# Reshaping a minibinder against a cold shock domain

The starting design was a helical minibinder of 93 residues, lying across the strands of a cold shock domain-containing protein from Escherichia coli.

Target sequence: MEGVIKWFSEEKGYGFITATNNIDYYFHVSDIKGSLLPEKGQNAHFNAESTSKGHRAKNITLTKNNIASDNRLDFCKNCNKKSFQE

Starting binder sequence: SLLGGGSPKDVKKAKKIYKKIQKLLSKGKYDKAEKIIEKLAKKDPNVMKRLIEVIAEEKDEIALAVILMVLDQNPELKELAKIADVYLAALIQ

Predicted complex (target, then binder):
């Protein structure tokens, strides 16, 4: 299943993923494969678990895209603002 | 105390709200549950504290995590967030 990181607390070690079906899934940082920490807006693959208490994501793989959020500067050399106009 | 920290009315209110939250979370309607939690925490922090305790007794990790996400986004609610964080940390180890 695929989704986007909705929120993550590095301090607390848990977060939520909004899946492509618009359902939110809870995850703990220990459920993430590899050493990357999640960031809001990042794409993720995961195994969905549905329980009576809610939905949980397991076996999470983060996409190594250059941040899916617009938090990065996109080569705006002359305007000093994040965009892909350059 | 846990049961003496508020009135029995506060516990009854907390249990009603938890039942509503449980239903929303089981359907993946997290946005609606978040709005209920935010409103309650600002309007009635004693009931919110009882709600955290009720959810912790039920060992509902997901509900506690939703509460913490909402409280963390509201700096004035940091004391409630610390209470919920203690309970969640005990559950996820």
């Amino acid at each position: 299943m695929e989704g986007v990181i909705k929120w993550f607390s590095e301090e607390k070690g848990y977060g939520f993923i909004t899946a492509t079906n618009n359902i939110d899934y809870y995850f703990h940082v220990s459920d993430i494969k590899g050493s990357l920490l999640p960031e809001k807006g990042q794409n993720a693959h995961f195994n969905a678990e549905s329980t009576s208490k809610g939905h949980r994501a397991k076996n999470i793989t983060l996409t190594k895209n250059n941040i899916a959020s617009d938090n990065r500067l996109d080569f705006c050399k002359n305007c000093n603002k994040k965009s892909f106009q350059e | 105390s846990l049961l003496g920290g508020g009135s029995p009315k506060d516990v009854k209110k907390a249990k009603k709200i938890y039942k509503k939250i449980q239903k929303l979370l089981s359907k993946g309607k997290y946005d609606k549950a978040e709005k209920i939690i935010e409103k309650l925490a600002k309007k009635d922090p004693n009931v919110m504290k009882r709600l955290i305790e009720v959810i912790a007794e039920e060992k509902d990790e997901i509900a506690l995590a939703v509460i913490l996400m909402v409280l963390d986004q509201n700096p004035e609610l940091k004391e409630l967030a610390k209470i919920a964080d203690v309970y969640l940390a005990a559950l996820i180890q």

All structures and outcomes here are predictions from a structural model, plausible but never checked by measurement.

Binder helix 4 covered the target's aromatic W7, Y14, F16 and Y26, using I62, A65, V66, L68 and M69. On the same helix, E61 hydrogen bonded to target Y26 and formed a salt bridge with target R56. Helix 2 set Y30 against target F16 and D24, while helix 5 reached target K12, Y14 and H28. Below, residues belong to the binder unless marked as the target's.

## Helix 4 and the aromatic face

Basically, G28W+A65V+M69F pushed predicted binding downward in the first round. All three replacements added bulk, one in a loop beside target D24 and two over the aromatic face. Crowding is possible, but the model could not place this binder reliably, so there were no new contacts to interpret.

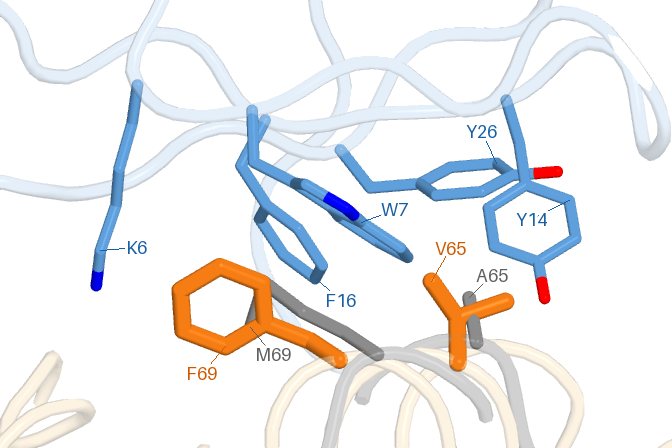
A65V and M69F near target W7, Y14, F16 and Y26, with old side chains gray, new ones orange and target residues blue. Only one of the repeated predictions is pictured each time, with dashes for its possible hydrogen bonds; the text counts only contacts that most of the models share.

Let's talk about E58M+V66M, which left predicted binding about the same. M66 lay against target F16 as the valine had. On helix 3, M58 gained a backbone hydrogen bond to target K53, which E58 had only grazed. The starting design stayed.

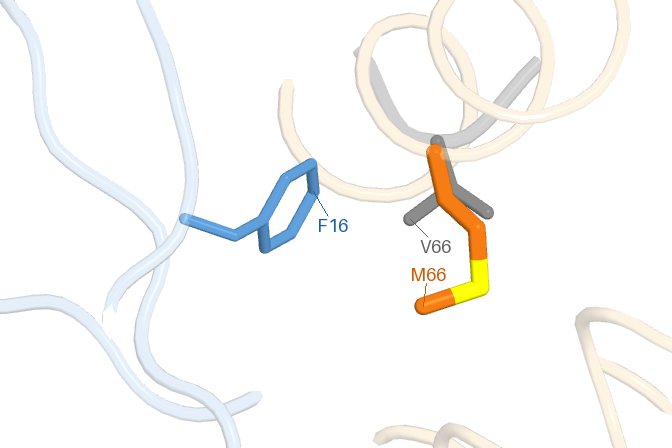
V66M beside target F16.

After E61D+M69K+D85Y, the modelled binder held the target more loosely than the best design so far. The shorter D61 kept the salt bridge to target R56 but no longer reached target Y26. K69 still covered target W7 and F16 while bringing positive charge near target K6, and Y85 kept the packing on target K12. Losing the tyrosine contact may have mattered, though it was not tested alone.

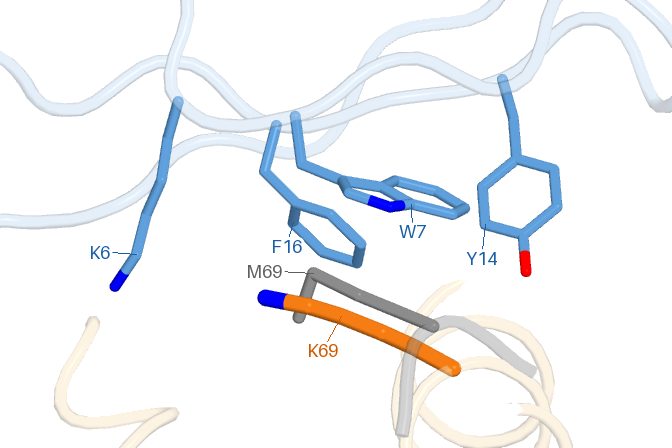
M69K among target K6, W7, Y14 and F16.

## Helix 2 beside target K6 and D24

According to the prediction, Q22L+Y30S+M69H made the binder far better at holding the target, and this became the best design so far. On helix 1, L22 packed against target K53, where the glutamine had made no lasting contact. S30 gave up the tyrosine's hydrogen bond to the backbone of target H55 and bonded to target K6 and D24 instead. H69 kept target W7 but left target F16.

The backbones of S26 and G28 also gained hydrogen bonds, to target H55 and D24 respectively. I suspect the small serine let this stretch settle closer, although the three replacements share the credit.

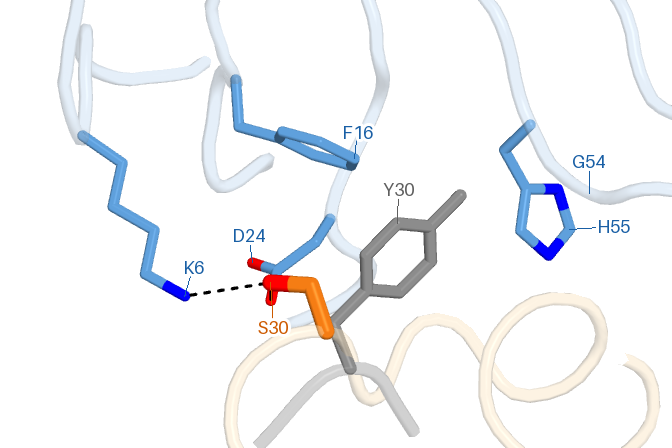
Y30S with target K6, F16, D24 and H55.

For D31N+D72G, the computed verdict was an impaired binder. N31 removed a like-charge pairing with target D24, but reduced the salt bridge with target K6 to a neutral hydrogen bond. G72 lost a faint contact with target K12 and may have loosened helix 4, as glycine often does in helices.

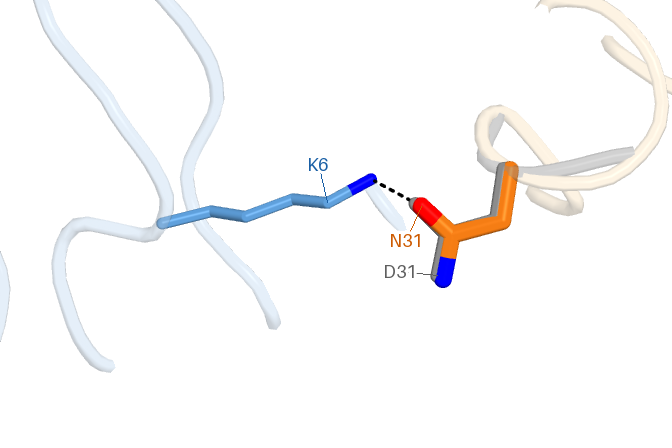
D31N beside target K6.

## Helix 4 around target Y26

My reading of the model is that E61K+I62L+A65M weakened binding greatly. Reversing the charge at 61 removed the bonds to both target Y26 and R56, as one would expect of a lysine facing an arginine. L62 and M65 kept their partners, but L22, L68 and I92 lost packing, which suggests a wider shift.

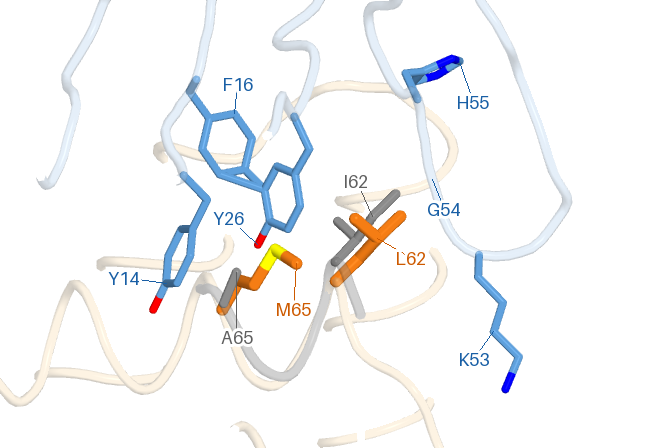
I62L and A65M near target Y14, Y26 and G54.

Basically, K27V+I62W+A65L drove predicted binding sharply downward. Position 27 remained at the fringe. W62 reached target K53 and R56 and hydrogen bonded to target Y26, while E61 lost its own hydrogen bond to that tyrosine. L65 retained only target Y14. The larger side chains probably disturbed a close fit, despite the tryptophan's new contacts.

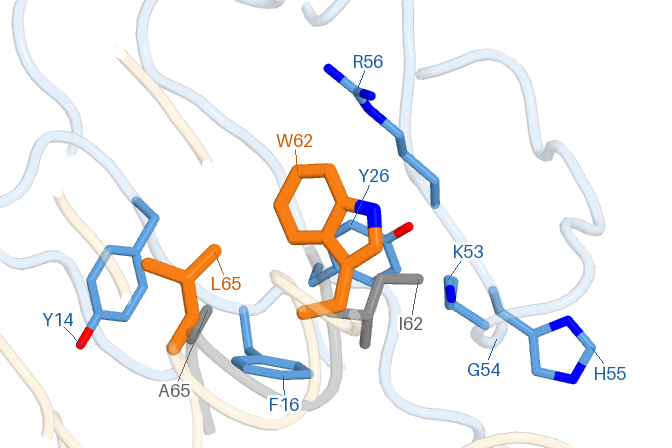
I62W and A65L near target Y14, Y26, K53 and R56.

## The turn into helix 2

Consider G28N+E34M, which badly hurt modelled binding. G28 had bonded backbone to backbone with target D24, whereas N28 used its side chain to reach the backbone of target N22 and D24. Nearby, S30 lost its bond to target K6, its backbone bond to target D24 and its packing on target F16. M34 lost only marginal contacts, so I suspect the turn needed glycine.

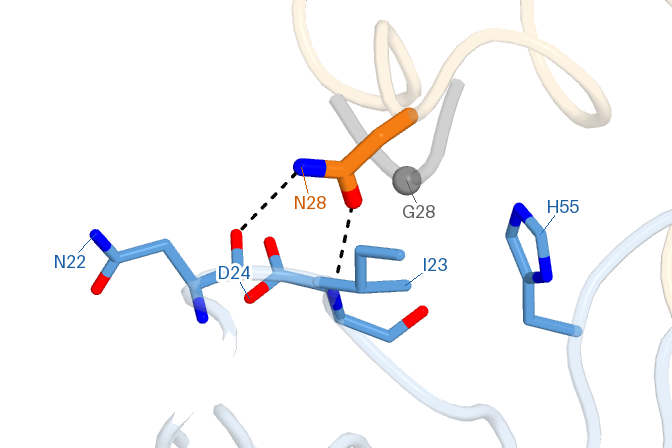
G28N beside target N22, I23, D24 and H55.

After S30P+E61I+A65L, the binder was predicted to hold on far more loosely than the best design so far. Proline has neither a hydroxyl nor a backbone NH, and P30 merely rested on target D24, with the G28 backbone bond gone too. I61 lost the glutamate's bonds to target Y26 and R56, while L65 kept the alanine's partners. Both polar anchors had gone at once.

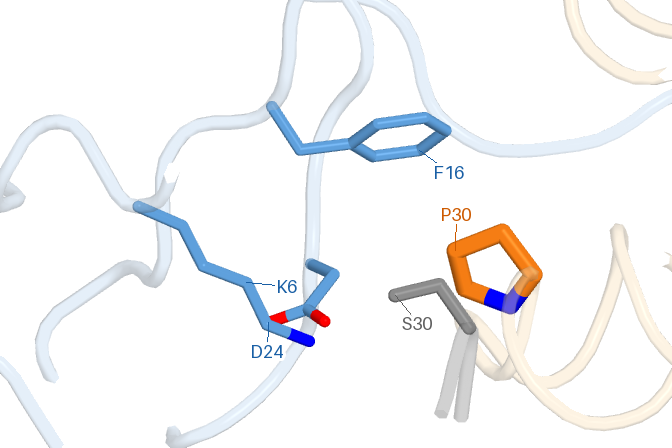
S30P with target K6, F16 and D24.

## Helix 4 beside target Y14

By the model's account, S26G+L68I made the binder better at holding the target, and both replacements were carried forward. G26 kept the backbone hydrogen bond to target H55, which needs no side chain. I68 only brushed target K12 and Y14, where the leucine had packed. These contacts do not explain the gain.

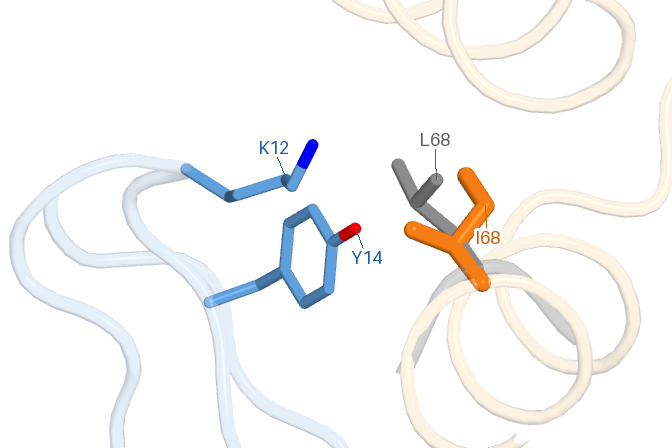
L68I beside target K12 and Y14.

The predicted verdict on E61Q+A65G+V66L was a severely impaired binder. Q61, similar in size to glutamate but uncharged, scarcely met target Y26 and R56. G65 lost the alanine's packing on target Y14 and Y26, while L66 stayed on target F16. The missing charge and the missing methyl group are both plausible causes.

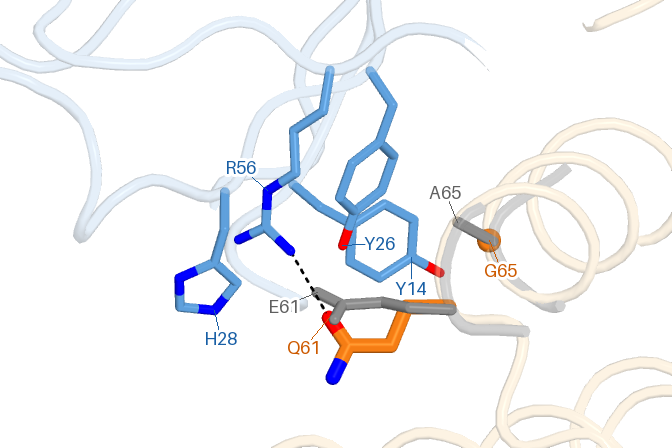
E61Q and A65G with target Y14, Y26, H28 and R56.

## Helix 5 and the loops

Going by the model, G28M+E58Y+I92S weakened binding greatly. M28 lost the backbone bond to target D24, and Y58 lost the one E58 now made to target K53. On helix 5, the small, polar S92 gave up the isoleucine's packing against target H28. With three separate sites affected, I cannot apportion the loss.

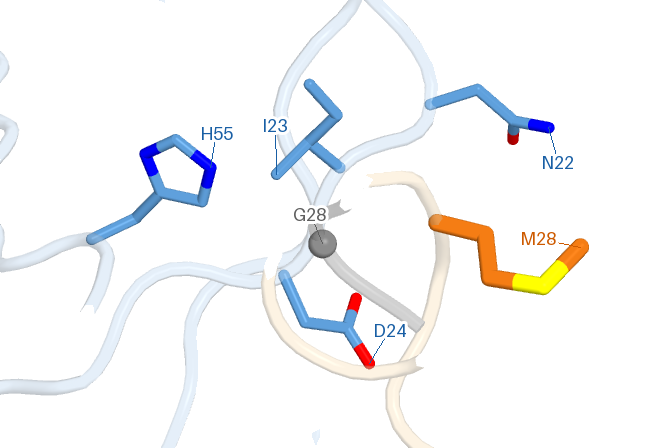
G28M near target N22, I23, D24 and H55.

In short, S7N+L77F+I92L pushed predicted binding upward and gave a new best design so far. Loop positions 7 and 77 had no lasting target contact before or after, and L92 lay against target H28 as the isoleucine had. Leucine may fit that ring better, but the contacts show no clear cause.

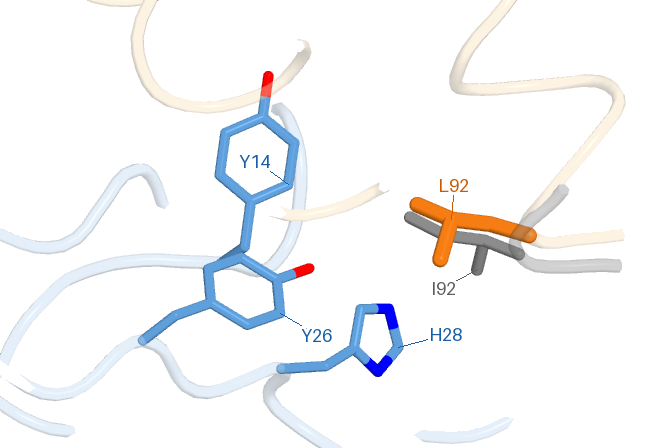
I92L near target Y14, Y26 and H28.

## Helix 1 and the aromatic face

Now take L22S+G26K+H69M, which hurt predicted binding. S22 lost the leucine's packing on target K53, although K26 now packed there and bonded to the backbone of target S52. M69 spread from target W7 onto target K6 and F16. Meanwhile, G28 lost its bond to target D24, and S30 lost target K6 and F16. The new contacts apparently did not repay those losses.

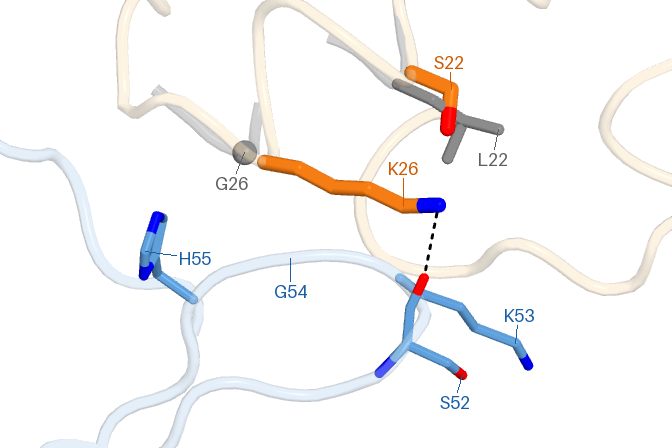
G26K and L22S with target S52, K53, G54 and H55.

For L25N+K27Y+A65N, the model expected a far looser hold than that of the best design so far. Positions 25 and 27 still only skimmed the target. N65 kept the alanine's partners and added a hydrogen bond to target Y26, but D85 and L88 lost their packing on target K12 and Y14, respectively. A larger, polar group between the tyrosines may have displaced helix 5.

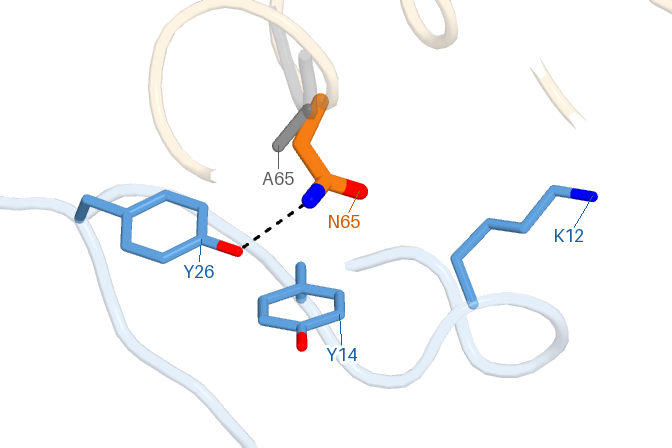
A65N with target K12, Y14 and Y26.

According to the prediction, K39R+H69R made the binder no better or worse at holding the target, and the pair was not kept. Position 39 stayed out of contact, and R69 lay on target W7 as the histidine had. Both side chains offer a flat group to an indole ring, which may explain the tolerance.

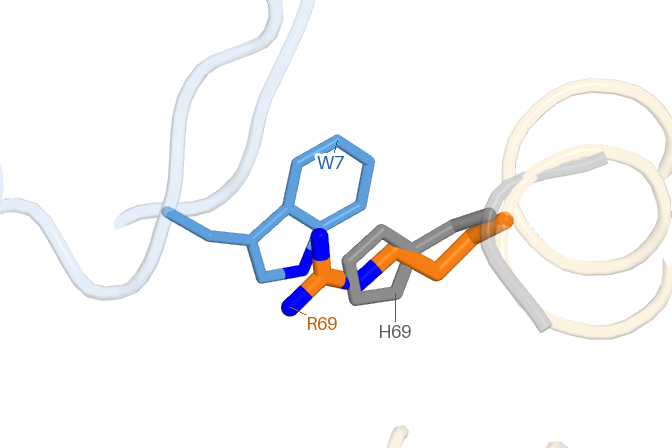
H69R beside target W7.

## The whole interface

The best design overall carried S7N+Q22L+S26G+Y30S+L68I+M69H+L77F+I92L. It was predicted to bind far better than the start, with a confidently modelled interface.

Final binder sequence: SLLGGGNPKDVKKAKKIYKKILKLLGKGKSDKAEKIIEKLAKKDPNVMKRLIEVIAEEKDEIALAVIIHVLDQNPEFKELAKIADVYLAALLQ

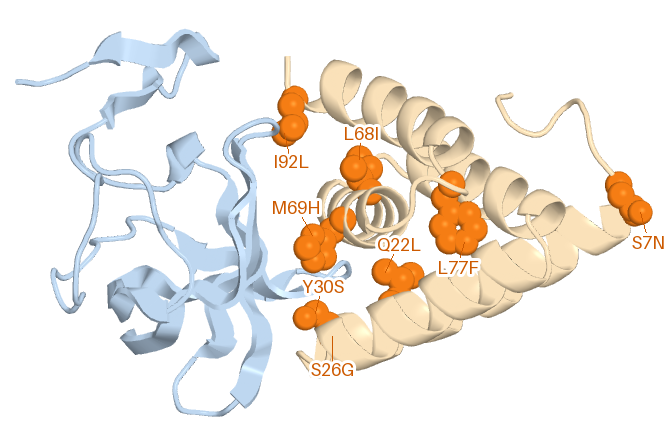
The final complex, with the target pale blue, the binder pale orange and side chains that differ from the start as orange spheres.

The predictions favored a close-fitting helix on the aromatic face, held by two polar anchors. One was glutamate at 61, with the length and charge to engage both target Y26 and R56. The other was the turn at target K6 and D24, with glycine at 28, a small hydroxyl side chain at 30 and an acid at 31.

Between them, the favored packing came from isoleucine at 62, alanine at 65, a moderate hydrophobic side chain at 66, and histidine or arginine at 69. At the edges, leucines at 22 and 92 suited target K53 and H28, respectively.

Replacements always came in groups, so these preferences are inferences. Still, every variant that altered G28, E61, I62 or A65 was predicted to bind worse. The predictions argue against adding bulk at 28, 62 or 65, removing the methyl at 65, shortening or neutralizing the acid at 61, and buying new side-chain contacts at the cost of either anchor.